# Side-chain requirements of a minibinder against CheW

The target was CheW, a chemotaxis coupling protein from Pseudomonadota, with the sequence: MGELVLSNRTGAATHSEAGDEFTQYLTFAVSDERLAMSIDAVKEIIETPAITRVPMTPDYIRGIINLRGSVVPVIDLGARLGRGPITLTKRSCIVLVEVHVGDEAHVLGMLVDEVKNILEIACEDIKPPPEFGSEIRIDFIEAMGRVEDVFVIILSVDHVLSMQELAALRRLSHEAAGGGADGAS

The starting minibinder, of 69 residues, had the sequence: MSERTRRKYAGLVAALIVRDADGDEAALRRLVRRASRSPDPDKREAARLAELWFRRGIYTYDEDDEAYQ

The site on CheW consisted largely of two strand segments, K43 to I46 and E114 to I118. Its hydrophobic residues included I39, I45, V115 and I118, with charged residues such as K43, R68 and K90 nearby. The binder's first helix lay across this surface through K8, Y9, L12, V13, L16 and R19. Its C-terminal loop ran beside the first segment, where binder Y61 and E63 formed backbone hydrogen bonds with target I45 and K43, respectively.

All structures and binding effects described here were computed, not measured. Each trial made one or more substitutions in the best binder so far, termed the parent, and was judged against it.

## The first helix and the acidic tail

In trial 1, L16W gave a predicted loss. The leucine had rested against target V115, N117 and I118, whereas the tryptophan variant could not be placed reliably on CheW. A rigid indole may have been too bulky for a position so close to the strand.

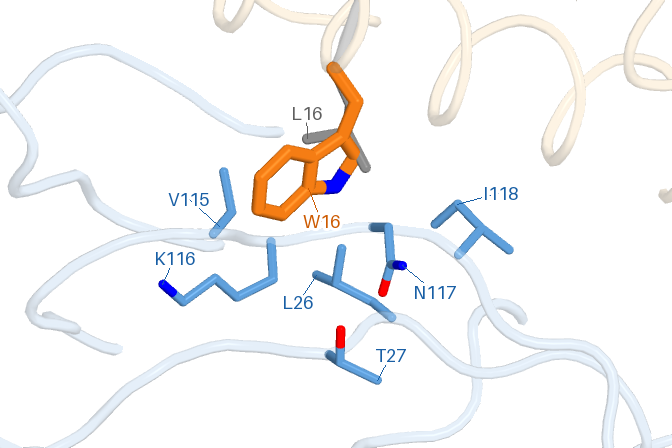
L16W overlaid on the parent's pose near target V115 to I118, with the old side chain gray, the new one orange and target residues blue. Throughout, dashed lines are the polar contacts of just the one model drawn; the text counts only contacts that most of the models share.

Trial 2, L16F+R19M, was also disfavored by the calculation. Binder R19 had touched target C93 and hydrogen-bonded to the backbone of R91 and S92, which a methionine side chain cannot do. No dependable binding mode emerged, and either the missing donor or the larger residue at position 16 could have been responsible.

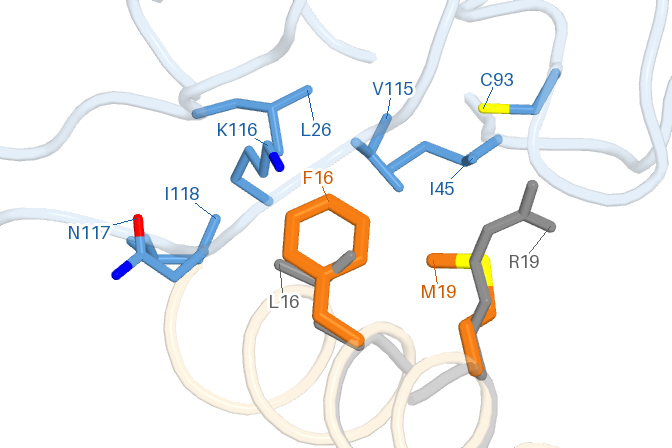
L16F+R19M overlaid on the parent's pose, among target L26, I45, C93 and V115 to I118.

D64H, in trial 3, was predicted to be deleterious. The aspartate had only grazed target K43, yet its replacement left the binder's position uncertain. Negative charge near that lysine may have helped, although so marginal a contact did not fully explain the result.

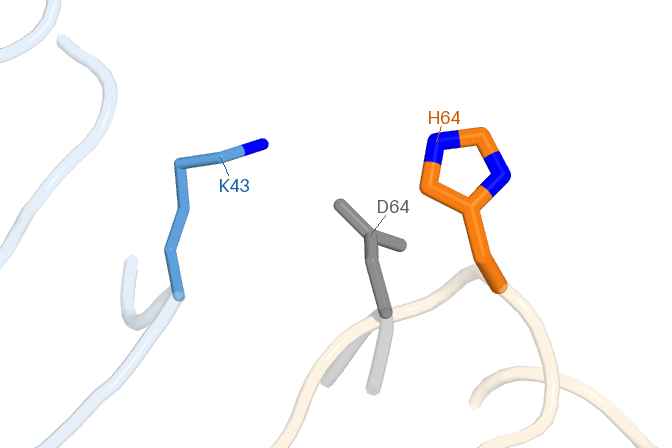
D64H beside target K43.

Trial 4 introduced V13Q and produced a predicted gain, making this variant the parent. Glutamine lay against target I118 as valine had, but the binder shifted and its T5 acquired a hydrogen bond to target D40. The benefit may have come from this repositioning, or from glutamine's greater helical propensity compared with β-branched valine.

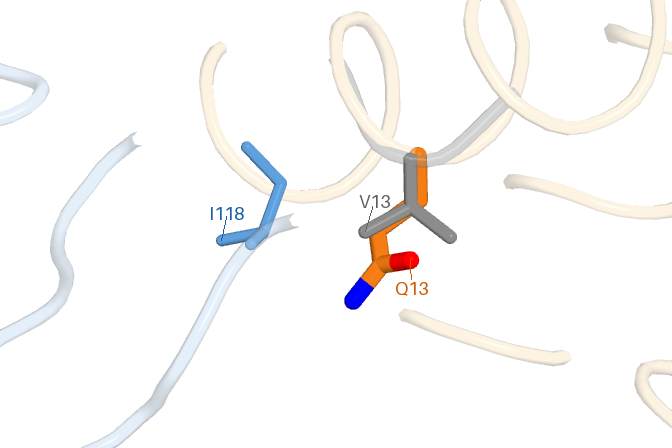
V13Q beside target I118.

## The C-terminal loop along the target strand

A large predicted loss followed Q13M+Y61N in trial 5. In the parent, Q13 contacted target I118, while Y61 leaned on target K43 and paired with the backbone of I45. The variant had no well-defined placement. Asparagine retains the backbone groups needed for pairing but offers much less packing surface, a plausible cause that could not be separated from the effect of Q13M.

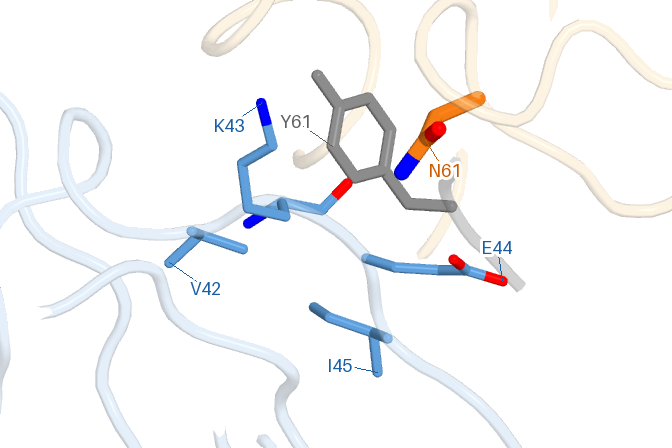
Y61N overlaid on the parent's pose, alongside target V42 to I45.

The calculation disfavored T60I+E63V in trial 6. Binder T60 had contacted target I45 and I46, and binder E63 had held target K43 through both a backbone hydrogen bond and a salt bridge. The new complex was too uncertain to interpret, but valine cannot form that salt bridge, and any extra packing from isoleucine was apparently insufficient to compensate.

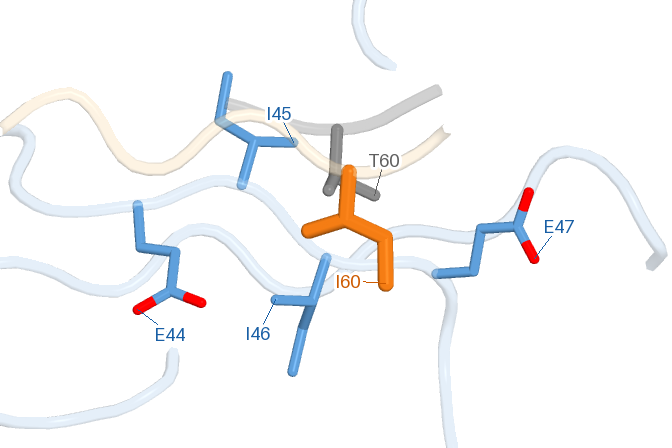
T60I overlaid on the parent's pose, alongside target E44 to E47.

Trial 7 combined Y59K+Y61I and was predicted to be strongly deleterious. Binder Y59 had scarcely reached target E47, and placing a lysine near that acid yielded no credible complex. Since binder Y61 had been much more closely engaged, removal of its ring was the likelier cause, though neither substitution was tested alone.

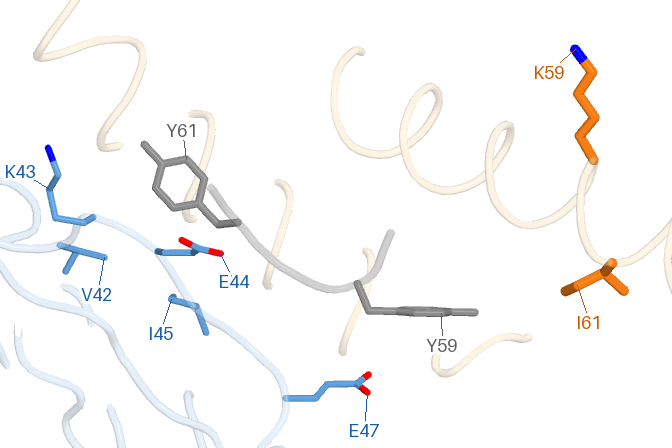
Y59K+Y61I overlaid on the parent's pose, near target V42 to I45 and E47.

With T60R+E63P, trial 8 gave a large predicted loss. The binder again lacked a trustworthy placement. Proline has neither the charge nor the amide hydrogen of glutamate, so it could have disturbed both links to target K43. Arginine also put a long, charged side chain where threonine had met the hydrophobic I45 and I46 of CheW.

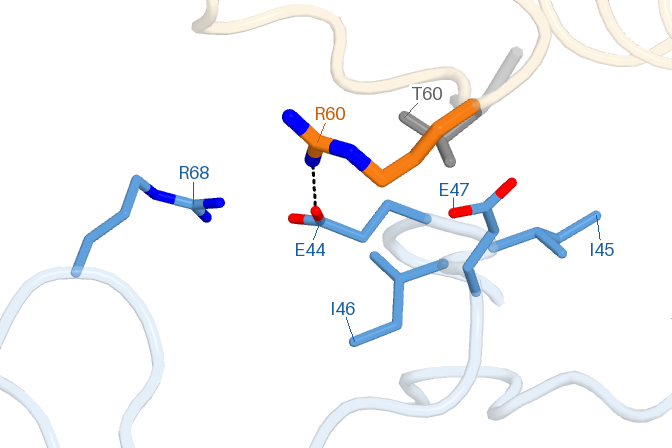
T60R with target E44 to E47 and R68.

## The helix face toward target I45 and V115

In trial 9, A15W+R19K produced a large predicted gain, and both substitutions joined V13Q in the parent. Alanine had made no persistent contact, whereas tryptophan reached target I45 and V115, spanning the two strand segments. Binder R19 had by then only brushed V115; lysine hydrogen-bonded to that residue's backbone and formed a salt bridge with target E114. Binder Y61 also gained packing against target V42 and I45. Burial of hydrophobic surface beside a complementary charge pair offered a reasonable explanation, but this trial did not apportion the benefit.

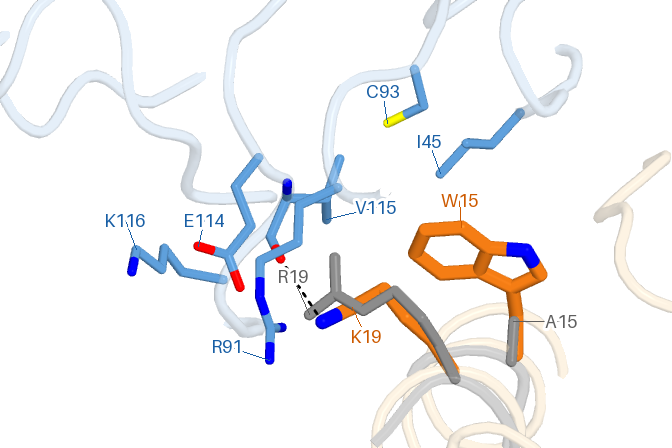
A15W+R19K among target I45, C93, E114 and V115.

Trial 10, S2R+L12I, was predicted to be deleterious. Position 2 made no lasting contact in either form. At position 12, isoleucine kept target I39 and I118 but exchanged I45 for V42. Although binder W15 picked up target C93, binder Y9 lost target I39 and binder L16 lost target I118. These changes suggested that β-branching disturbed the seating of the helix, without excluding an effect of the arginine.

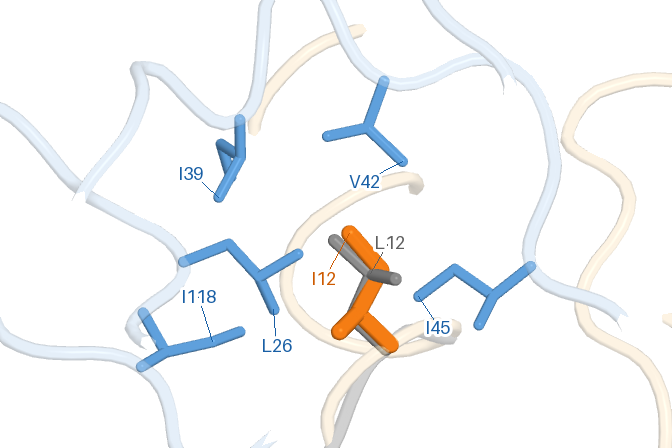
L12I among target L26, I39, V42, I45 and I118.

W15V was strongly disfavored by the calculation in trial 11. Valine no longer reached target I45 or V115, and the binder shifted. Its K19 lost both the salt bridge and the backbone hydrogen bond, and its T5 parted from target D40. This single substitution showed the importance of W15 in the model: hydrophobicity alone seemed inadequate without the reach to steady the helix.

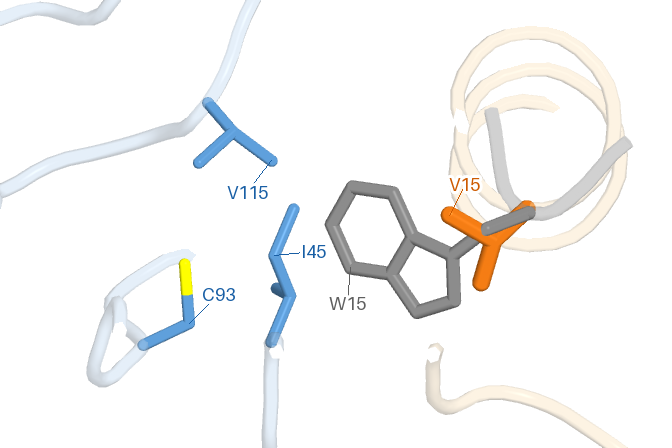
W15V with target I45, C93 and V115.

## The helix beside target N117 and I118

Trial 12 tested L16Y, which brought a large predicted loss. The parent's leucine lay against target N117 and I118, and no reliable arrangement was found with tyrosine. As with tryptophan, a broad ring probably fitted poorly in the space occupied by a compact aliphatic side chain.

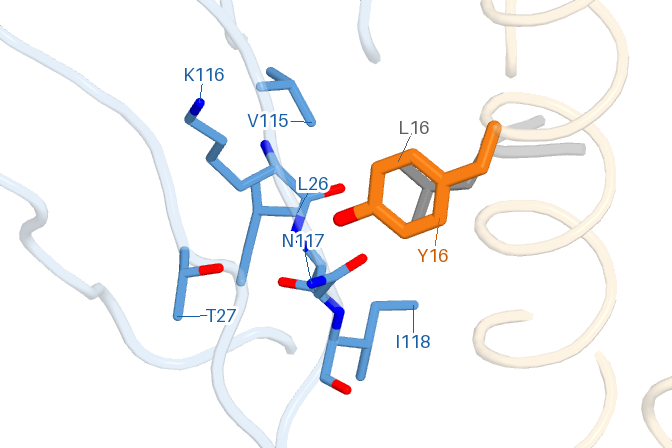
L16Y near target L26, T27 and V115 to I118.

The pair L16Y+E63R, in trial 13, was likewise predicted to be strongly deleterious. The complex remained unresolved. Arginine put a positive charge where binder E63 had lain against target K43, but because L16Y alone had already given a large predicted loss, little could be concluded about the charge reversal.

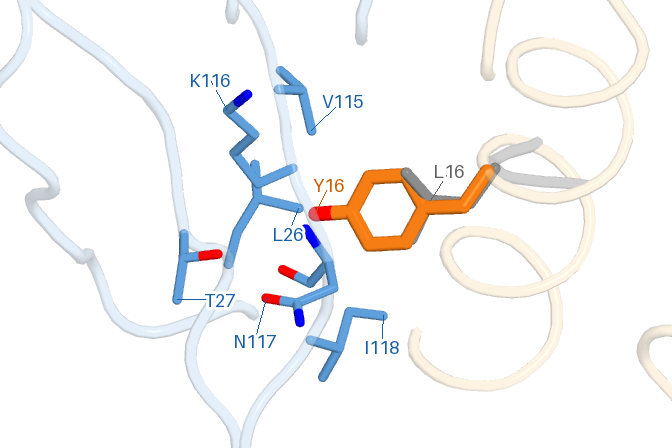
L16Y overlaid on the parent's pose, near target L26, T27 and V115 to I118.

Trial 14 repeated L16W in the current parent, with a large predicted loss. This time the complex could be interpreted: tryptophan retained target N117 and I118 and added K116, but binder K19 lost its salt bridge to target E114. The ring seemed to be accommodated at the expense of an interaction one helical turn away.

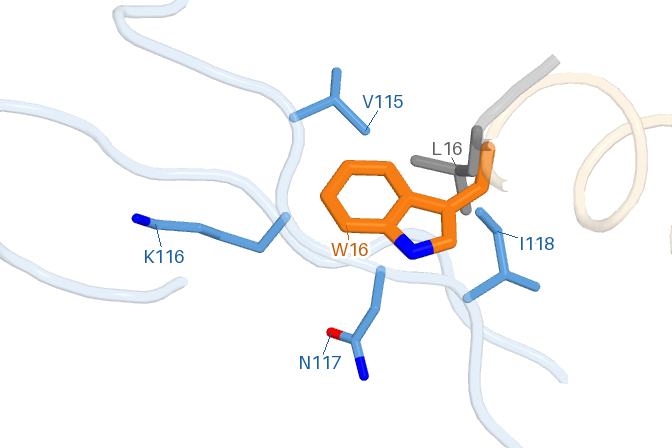
L16W against target V115 to I118.

## The chain termini

The calculation strongly disfavored S2R+D64I in trial 15. Binder S2 had no stable partner, whereas D64 formed a salt bridge with target K43 in this parent. The variant could not be positioned with confidence. Loss of the acid was a cause consistent with D64H, although S2R, present in two disfavored variants, was never examined alone.

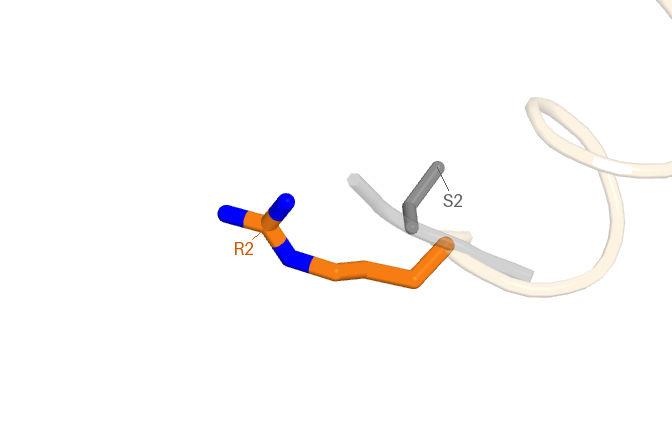
S2R overlaid on the parent's pose, with no target residue close enough to be drawn.

M1Q, in trial 16, was predicted to be neutral, and the parent was retained. The methionine's contact with target Q24 disappeared, as did that between binder Y9 and target E120. These peripheral contacts appeared to contribute little.

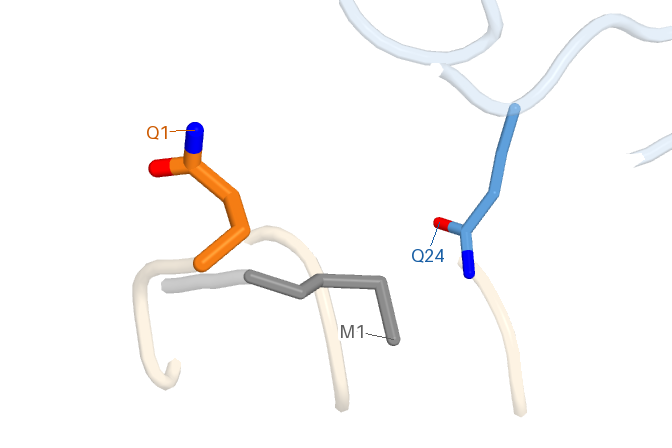
M1Q near target Q24.

## Helix and loop contacts with the two strands

In trial 17, L16F led to a large predicted loss. Phenylalanine kept target N117 and I118 and also touched L26, V115 and K116. However, binder L12 separated from target I45, and the salt bridges from binder K19 to target E114 and from binder D22 to target K90 were lost. Wider local contact again seemed to compromise the fit of the surrounding helix.

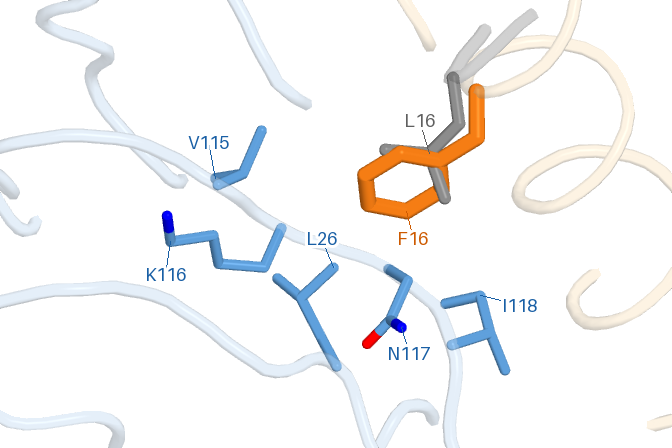
L16F among target L26 and V115 to I118.

Y59M+Y61L was predicted to be strongly deleterious in trial 18. Methionine lost the faint contact with target E47. Leucine still touched target K43 and E44, but gave up the packing against V42 and I45 and the backbone hydrogen bond to I45. Binder T60 and D22 also lost target I46 and K90, respectively. New contacts from binder W15 to target C93 and the I45 backbone did not compensate, nor did relief of the like-charge approach between binder D62 and target E44. The ring at position 61 may have held the loop in register, although Y59M could have contributed.

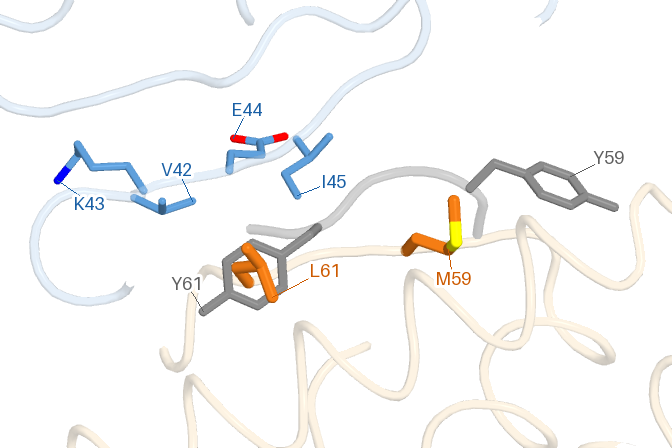
Y59M+Y61L beside target V42 to I45, with the parent overlaid on the variant's pose.

## The complete interface

The best design was that of trial 9, which carried V13Q+A15W+R19K and showed a large predicted gain over the start. Its sequence was: MSERTRRKYAGLQAWLIVKDADGDEAALRRLVRRASRSPDPDKREAARLAELWFRRGIYTYDEDDEAYQ

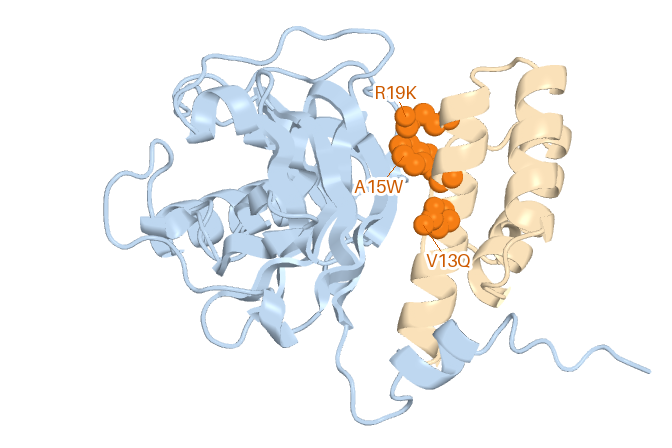
The whole final complex, with CheW pale blue, the binder pale orange and the side chains of V13Q+A15W+R19K as orange spheres.

The predictions favored a helix that covered target I39, I45, V115 and I118 with side chains sized to their positions. Binder position 15 was best served by a large aromatic residue, whereas neighboring position 16 preferred leucine to every aromatic tried. Glutamine was favored over valine at 13 and, less certainly, leucine over isoleucine at 12. Binder Y9 extended this packing, while K8, K19 and D22 supplied polar links to the target backbone, E114 and K90; their individual contributions were not isolated.

In the binder's loop, the predictions favored keeping tyrosine at 61, threonine at 60, backbone pairing with target K43 and I45, and acidic residues at 63 and 64 near K43. Of these positions, only 64 was tested alone. The changes to avoid were rings at 16, a small side chain at 15 and, on the evidence largely of paired substitutions, loss of the loop's aromatic packing or negative charge. Added contact at one position was no assurance of a predicted gain when it displaced interactions elsewhere.